Researcher: The target is the bacterial formate dehydrogenase subunit delta: MRTQREQLLVMLNQIIDNNSYDRSPEQTADATATHLQKFWARSMKQQIIAYMDEDGSELCETGRLAVQKLQSI

The starting antibody Fv, with heavy (HC) and light (LC) chains each numbered sequentially, is: VH: QVQLVESGGGLVQPGGSLRLSCAASGLTFSDYAFNWVRQAPGKGLEWVSVIFEGGIVVYADSVKGRFTISRHNSKNTLYLEMNSLRPEDTAVYYCARVLEGEGIRMDVWGQGTTVTVSS VL: DIQLTQSPSSLSASVGDRVTITCQASQDFGFNINWYQQKPGKAPKLLIYDTSKLHTGVPSRFSASGSGTDFTFTISSLQPEDIATYYCQHGIINSGNSKTFGGGTKVEIK

Modelled complex:
């Protein structure tokens, strides 16, 4: 059974994949962070940020960058 | 006074193409994200695609690679270019304005345009 | 993916009856639910946003509430003009997730 954190990671990776066509990792991370900011619930954003602050070991490099950009908003 | 009007629907054979348009009035078009949502005959609502203010797009898996959403801000028009059409794409296609906030809320809808894909 | 299950799929009630529709989310992420009304042959209209807030111009006989995975929509006194299909919707777009709407509840008058 998938935890909420695991489900959020799956959802994040789907967003990254959708935004990666014809883009650099930096551009993909920008687009991903924009998506999270506009359309994820506050609790989802807080949970993914908290996971990165905790250790973030299952975030891919683009995912780490996107969550860092989300925090800067 | 905000109004969305879809056009471009019609009858097309499998493998064919259509381009839908959604003309918007009574709003600052560039400030909003927009969706396409479809409804097959006798079925429920199905989200198809969204385009954000900055031009970022997201597609449902069922249409990814076949459909292209786009916008022309100076013409106040949203587009859906549909290629490689299949019978299961048969539906009424609605455009809908998205208000910003948690999740997507669609406060203004067009009346829809009908796409029929059959041999 | 976050799926919404609406119950019932259809119902018949008399004018003046209290009608309740439920919407259950497959997971709880603290998100809100929106409710739409679609009359036969017409486009959907937003009735309720952010779980419980009435959209502008919506009659007060419509209300909704919920949290976690369990959400309800209520018509306190059914009117003839309320014949429609009602949809719940979460607004969490995952890339590729097309299942943002519930399956709908068709409301008819006896």
């Amino acid at each position: 059974m998938r935890t909420q954190r695991e489900q959020l990671l799956v959802m994040l990776n789907q967003i990254i994949d959708n935004n990666s066509y014809d883009r650099s990792p930096e551009q993909t991370a920008d687009a991903t962070a924009t998506h999270l900011q506009k359309f994820w619930a506050r609790s989802m954003k807080q949970q993914i940020i908290a996971y990165m602050d905790e250790d973030g070991s299952e975030l891919c490099e683009t995912g780490r960058l996107a969550v860092q950009k989300l925090q800067s908003i | 006074q905000v109004q969305l009007v879809e056009s471009g629907g019609g009858l097309v054979q499998p493998g064919g193409s259509l381009r839908l348009s959604c003309a918007a009035s009574g709003l600052t078009f560039s400030d909003y994200a927009f969706n396409w949502v479809r409804q097959a005959p006798g079925k429920g609502l199905e989200w198809v695609s969204v385009i954000f203010e900055g031009g970022i797009v997201v597609y449902a898996d069922s249409v990814k690679g076949r459909f292209t959403i786009s916008r022309h801000n100076s013409k106040n028009t949203l587009y859906l270019e549909m290629n490689s059409l299949r019978p299961e794409d048969t539906a009424v296609y609605y455009c809908a304005r998205v208000l910003e906030g948690e999740g997507i809320r669609m406060d203004v809808w067009g009346q829809g345009t009908t796409v029929t894909v059959s041999s | 993916d976050i799926q919404l299950t609406q119950s019932p799929s259809s119902l018949s009630a008399s004018v003046g009856d209290r009608v309740t529709i439920t919407c259950q989310a497959s997971q709880d992420f603290g998100f809100n639910i929106n409710w739409y009304q679609q009359k036969p042959g017409k486009a959907p209209k937003l009735l309720i946003y952010d779980t419980s807030k009435l959209h502008t111009g919506v009659p007060s006989r419509f209300s909704a509430s919920g949290s976690g995975t369990d959400f309800t929509f209520t018509i306190s006194s059914l009117q003839p003009e309320d014949i429609a299909t009602y949809y719940c919707q979460h607004g969490i777009i995952n890339s590729g997730n097309s299942k943002t709407f519930g399956g709908g509840t068709k409301v008819e008058i006896k």

Modeller: All structures and effects on binding are computed, not measured.

Researcher: What do HC I56L and HC E102N do?

Modeller: Predicted binding is essentially unchanged, so the starting design remains the running best. Leucine rests against target H35, whereas isoleucine meets A31 and T34. Asparagine keeps the contact with target A41 and adds a hydrogen bond to the R42 backbone, without a net benefit for the pair.

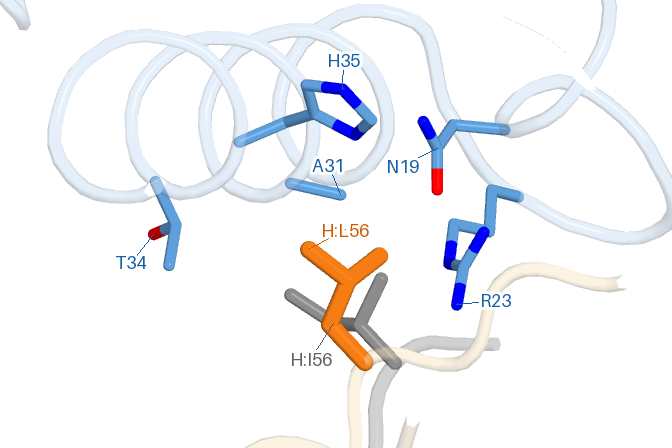
HC I56L, with the old side chain gray, the new one orange, and target residues including A31, T34 and H35 blue. Dashes in these pictures mark polar contacts in a single prediction; the text goes by what most predictions agree on, which may be fewer bonds.

Researcher: And HC F52Y with HC G103V?

Modeller: Predicted affinity stays about level, and neither is kept. Tyrosine lies against target H35 and F39 as phenylalanine does. Glycine only grazes target F39, and valine finds no lasting contact.

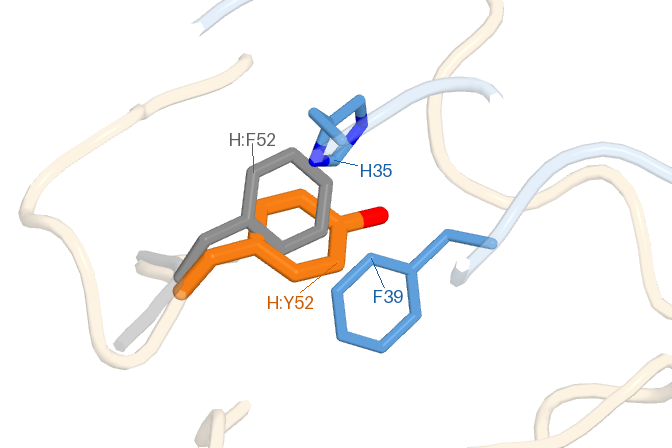
HC F52Y beside target H35 and F39, with the old binder overlaid on the new pose.

Researcher: What about HC F52E with HC E102P?

Modeller: Predicted affinity is higher, making this variant the running best. Glutamate preserves the packing against target H35 and F39 and adds a hydrogen bond to H35, which phenylalanine's ring cannot make. Proline gives up target A41 and just brushes K38 and F39. The LC G96 backbone gains a hydrogen bond to target Q14, while HC V57 loses its bond to target N18. A polar partner for the histidine plausibly helps, but neither mutation is isolated.

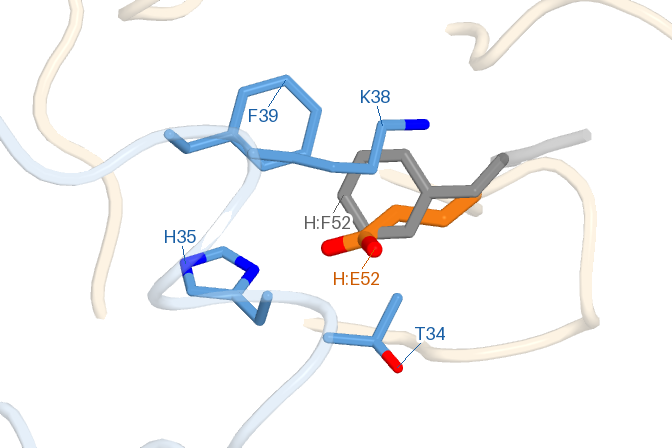
HC F52E among target T34, H35, K38 and F39.

Researcher: How do HC P102W and LC I92M fare?

Modeller: This variant is expected to be a much weaker binder. It has no reliable placement on the target, so its contacts are unknown. Tryptophan may be too bulky for proline's spot, or methionine may disturb isoleucine's fit against target M44.

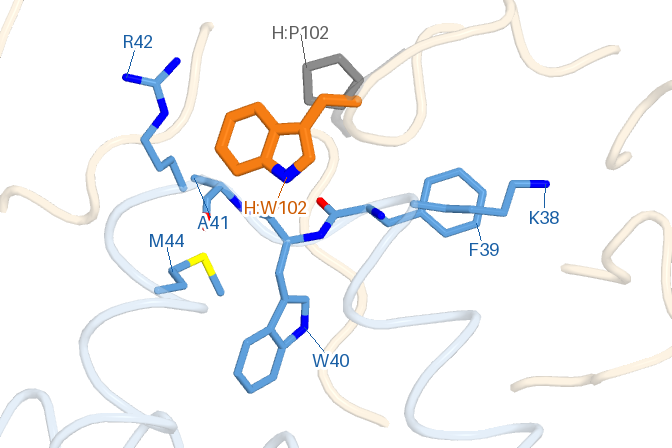
HC P102W near target K38, F39 and W40, overlaid on the earlier pose.

Researcher: What happens with HC Y59K and LC G30Y?

Modeller: Predicted binding is greatly reduced, and the bound arrangement is uncertain. In the running best, the HC Y59 backbone hydrogen-bonds to target N18, and LC G30 skims target A41 and S43. A ring replacing glycine could strain that loop, though the lysine may also contribute.

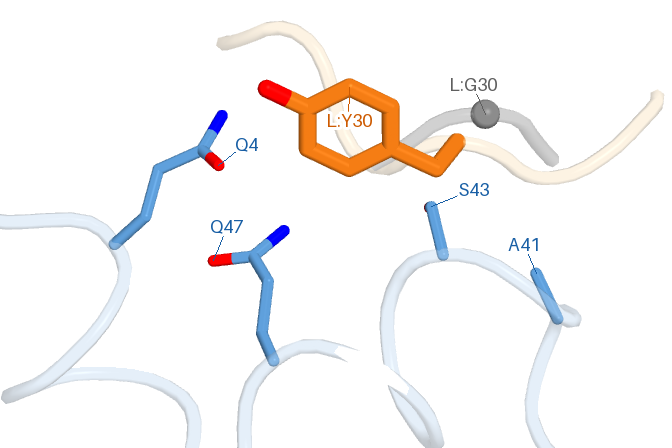
LC G30Y near target Q4, A41, S43 and Q47, overlaid on the earlier pose.

Researcher: And LC I92V with LC N94R?

Modeller: They are expected to reduce affinity sharply, and no trustworthy complex emerges. Beforehand, isoleucine contacts target M44, and asparagine sits against target M11 and Q14. Valine offers less nonpolar surface, and a long, charged arginine may fit poorly beside methionine.

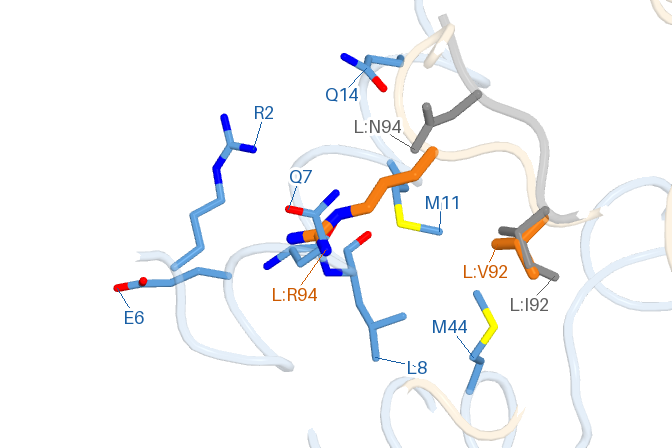
LC I92V and N94R near target M11, Q14 and M44, overlaid on the earlier pose.

Researcher: What comes of HC E52D with LC I92M?

Modeller: Predicted affinity is far lower. The shorter aspartate loses the hydrogen bond to target H35 and the packing on H35 and F39, while HC I56 loses target T34. Methionine extends from target M44 to W40 and A41, and HC G103 gains a backbone hydrogen bond with target K38. Lost reach is a plausible cause, but LC I92M also appears in an earlier unfavorable variant.

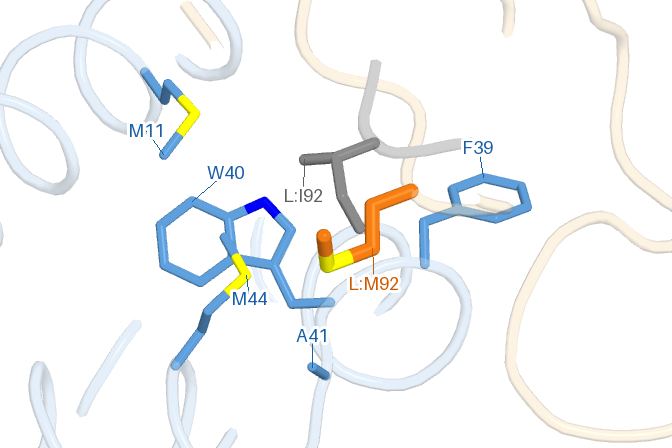
LC I92M beside target W40, A41 and M44.

Researcher: How about HC I56Y and LC D28T?

Modeller: A much weaker binder is expected, with no dependable pose. Tyrosine might crowd the site where isoleucine meets target A31 and T34. Branched threonine might shift the backbone through which LC D28 hydrogen-bonds to target Q4.

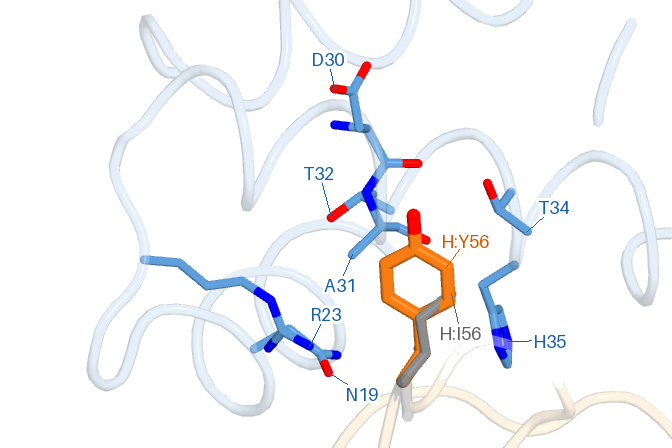
HC I56Y near target A31, T34 and H35, overlaid on the earlier pose.

Researcher: What do HC G101D and HC I104F change?

Modeller: Predicted binding is about the same, so neither carries forward. Phenylalanine takes over isoleucine's contact with target F39. Aspartate finds no stable partner where glycine brushes target K38 and F39, although HC D61 gains a hydrogen bond to target Q14.

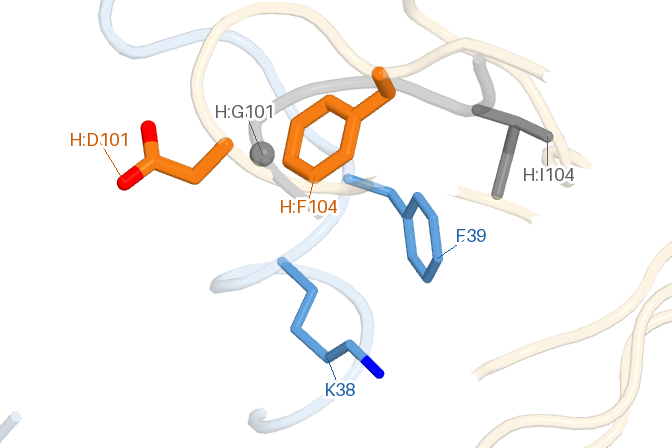
HC G101D and I104F with target K38 and F39.

Researcher: And HC I104P with LC S95A?

Modeller: The pair is expected to enhance affinity and joins the running best. Proline still lies against target F39. Alanine lightly touches target M11 and Q14, where serine grazes Q14 and N18. The clearest gain is indirect: HC E100 now packs against target K38 and forms a salt bridge with it. Proline may shape CDR-H3 to allow this, though the two mutations cannot be separated.

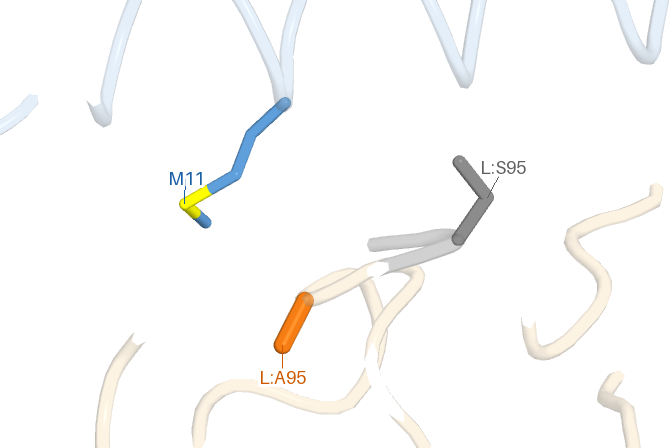
LC S95A beside target M11, with the old binder overlaid on the new pose.

Researcher: What follows from LC F29P and LC G91L?

Modeller: Predicted affinity is much lower, and the variant cannot be placed with confidence. LC F29 nestles among target Q4, Q7, L8 and M44, its backbone hydrogen-bonded to target S43. Proline removes both the aromatic ring and the backbone NH, probably disrupting that fit. Leucine also adds bulk where glycine skims target F39.

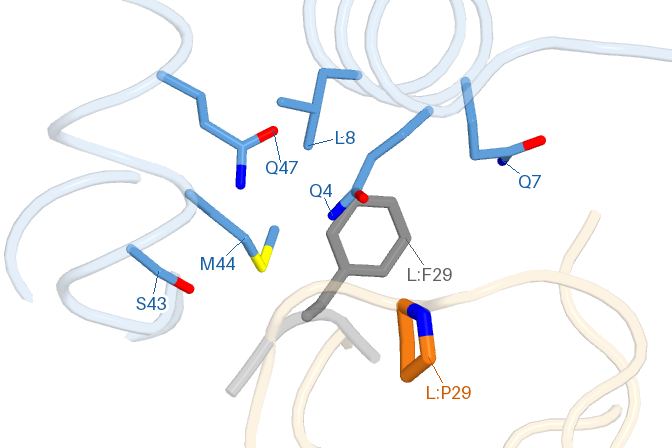
LC F29P with target Q4, Q7, L8, S43 and M44.

Researcher: How does HC V58F with LC G30S compare?

Modeller: Predicted binding is reduced. Phenylalanine presses against target I15, N18 and H35, which valine hardly reaches, and LC I93 gains a backbone hydrogen bond to target H35. However, HC I56 loses target T34 and HC V57 loses target N18, so the ring may displace its neighbors. Serine, like glycine, only grazes target A41 and S43, but could alter the loop.

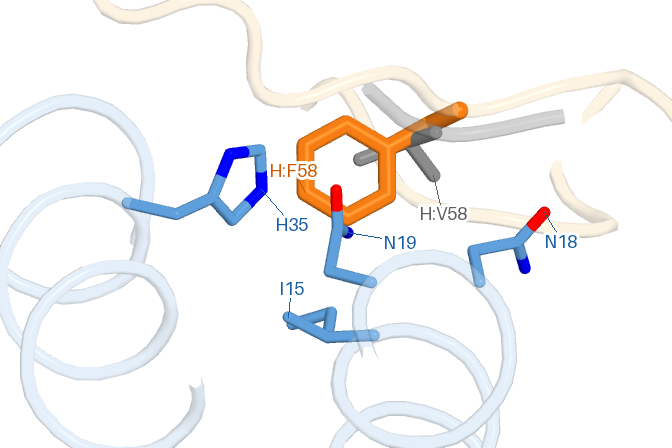
HC V58F among target I15, N18, N19 and H35.

Researcher: What about LC F29Y and LC G30Y together?

Modeller: They are expected to reduce affinity greatly. LC Y29 keeps most of phenylalanine's contacts but loses target Q7, LC Y30 leans on target S43, and HC V57 loses target N18. These modest shifts hardly explain so large an effect; burying a hydroxyl or losing glycine's flexibility might.

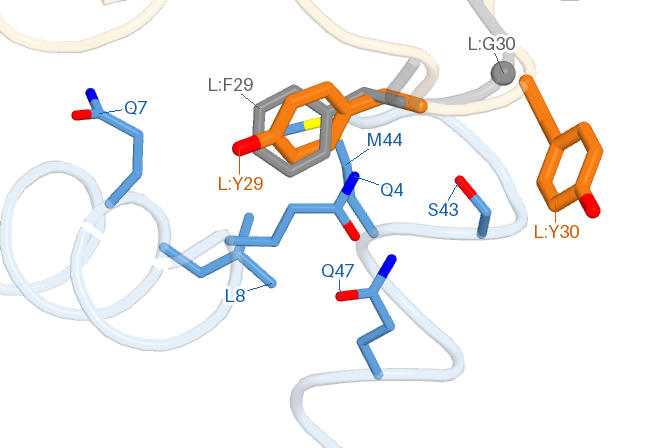
LC F29Y and G30Y near target Q4, Q7, L8, S43 and M44.

Researcher: And HC E52Y with LC G30M?

Modeller: Predicted affinity is far lower here too. Tyrosine retains glutamate's hydrogen bond to target H35 and its packing on H35 and F39. Methionine reaches target Q4 and Q47, while HC V57 again loses target N18. The contacts give no clear cause, but every variant replacing LC G30 fares worse, suggesting that the loop favors glycine.

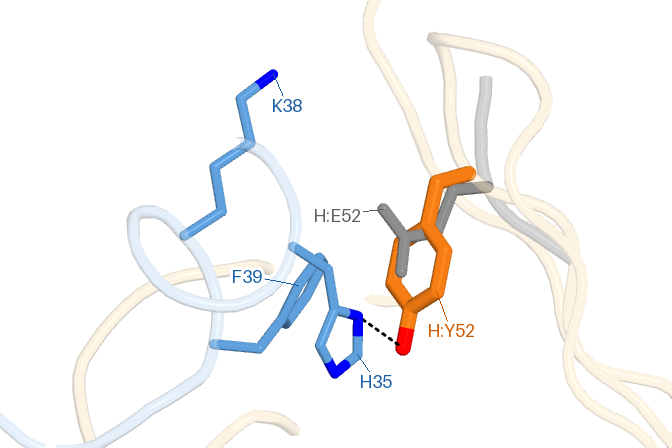
HC E52Y beside target H35, K38 and F39.

Researcher: What is the effect of HC E53I and HC Y59S?

Modeller: This variant is expected to be a weaker binder. Uncharged isoleucine forfeits the salt bridge to target K38, and HC V98 loses target F39. Serine keeps the backbone hydrogen bond to target N18. The lost charge pair is a likely cause, though removing tyrosine's ring may matter too.

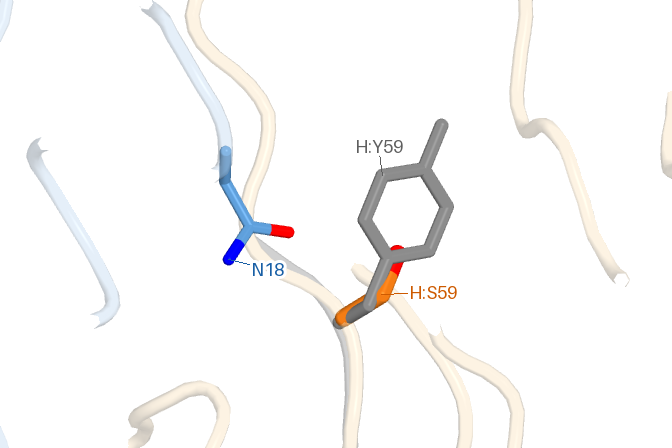
HC Y59S beside target N18.

Researcher: How do HC V57F and LC G91T fare?

Modeller: Predicted affinity is lower. Phenylalanine keeps valine's packing on target N18 and backbone hydrogen bond to N19. Threonine, like glycine, scarcely meets target F39, and LC I93 gains a backbone hydrogen bond to target H35. These contacts leave the decline unexplained.

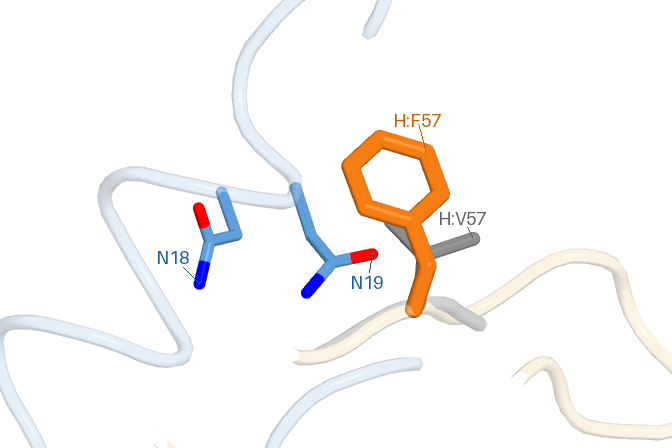
HC V57F beside target N18 and N19.

Researcher: What happens with HC I56V and HC P104M?

Modeller: Predicted binding is improved, and this becomes the running best. The smaller valine keeps target A31 but releases T34, and methionine maintains the contact with target F39. HC G101 gains a backbone-to-backbone hydrogen bond with target K38 as HC E100 loses its salt bridge there. Replacing rigid proline may let CDR-H3 settle differently, but valine could share the credit.

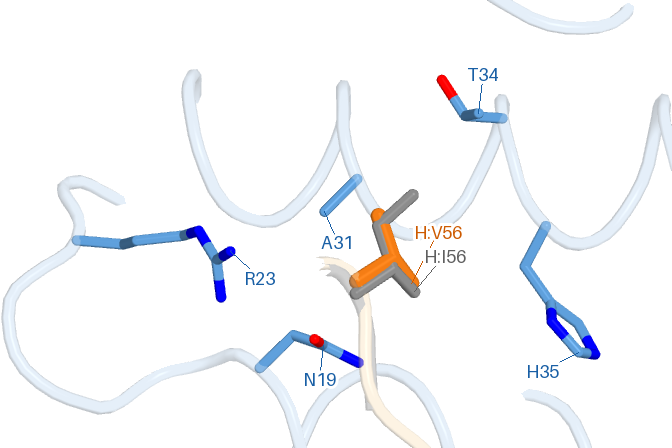
HC I56V near target A31, T34 and H35.

Researcher: And HC V56Y with HC V98A?

Modeller: Predicted binding is strongly reduced. Tyrosine reaches beyond target A31 to N19, H35 and F39, hydrogen-bonding to N19 and H35, and CDR-L3 gains contacts too. Yet alanine loses valine's hold on target F39, and backbone hydrogen bonds vanish from HC Y59 to target Q14 and N18, and from HC G101 to target K38. The ring may shift the heavy chain, or alanine may leave a gap.

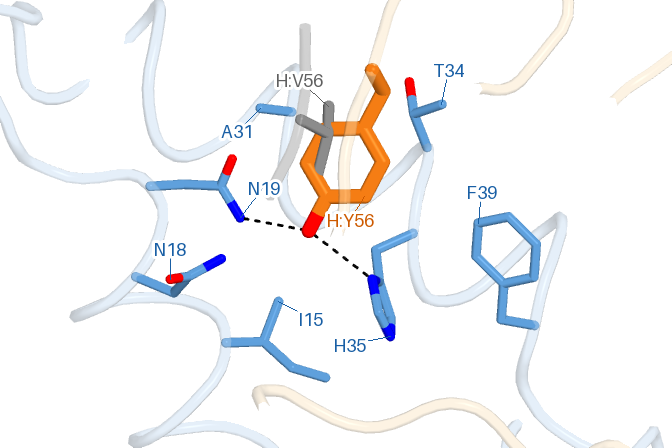
HC V56Y among target N19, A31, H35 and F39.

Researcher: Which design is best overall?

Modeller: It carries HC F52E, I56V, E102P and I104M with LC S95A, and its predicted affinity is far higher than the starting design's. Its sequence is: VH: QVQLVESGGGLVQPGGSLRLSCAASGLTFSDYAFNWVRQAPGKGLEWVSVIEEGGVVVYADSVKGRFTISRHNSKNTLYLEMNSLRPEDTAVYYCARVLEGPGMRMDVWGQGTTVTVSS VL: DIQLTQSPSSLSASVGDRVTITCQASQDFGFNINWYQQKPGKAPKLLIYDTSKLHTGVPSRFSASGSGTDFTFTISSLQPEDIATYYCQHGIINAGNSKTFGGGTKVEIK

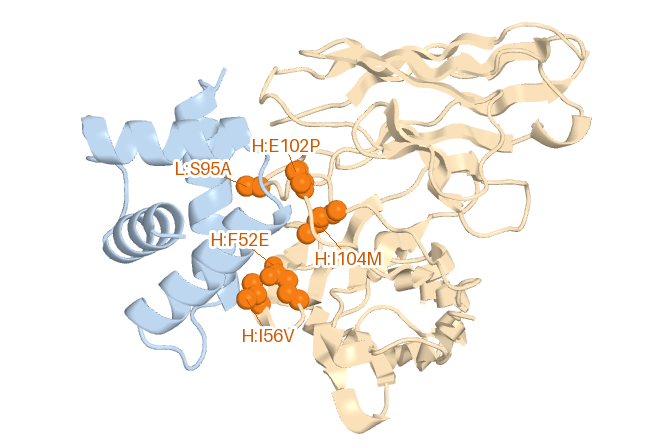
The final complex, with the target pale blue, the binder pale orange and side chains that differ from the start as orange spheres.

Researcher: What does this target want from a binder?

Modeller: The predictions favor nonpolar packing on its helices, bordered by polar partners, though paired mutations make each preference an inference. Target F39 takes HC V98 and a nonpolar residue at HC 104, where several shapes fit. Target H35 suits the reach and hydrogen bonding of HC E52, and target K38 suits an acid at HC 53. On the light chain, the favored residues are phenylalanine at 29, against target Q4, Q7, L8 and M44, and isoleucine at 92, against target M11 and M44.

The predictions also favor preserving backbone hydrogen bonds to target Q14, N18, N19 and K38, with compact aliphatic residues at HC 56 to 58, a small one at LC 95, and glycine at LC 30 and 91. They argue against aromatic rings at HC 56 to 58 or 102, shortening HC E52 or V98, and arginine at LC 94. Extra contacts from a larger side chain often come with lost contacts nearby and lower predicted affinity.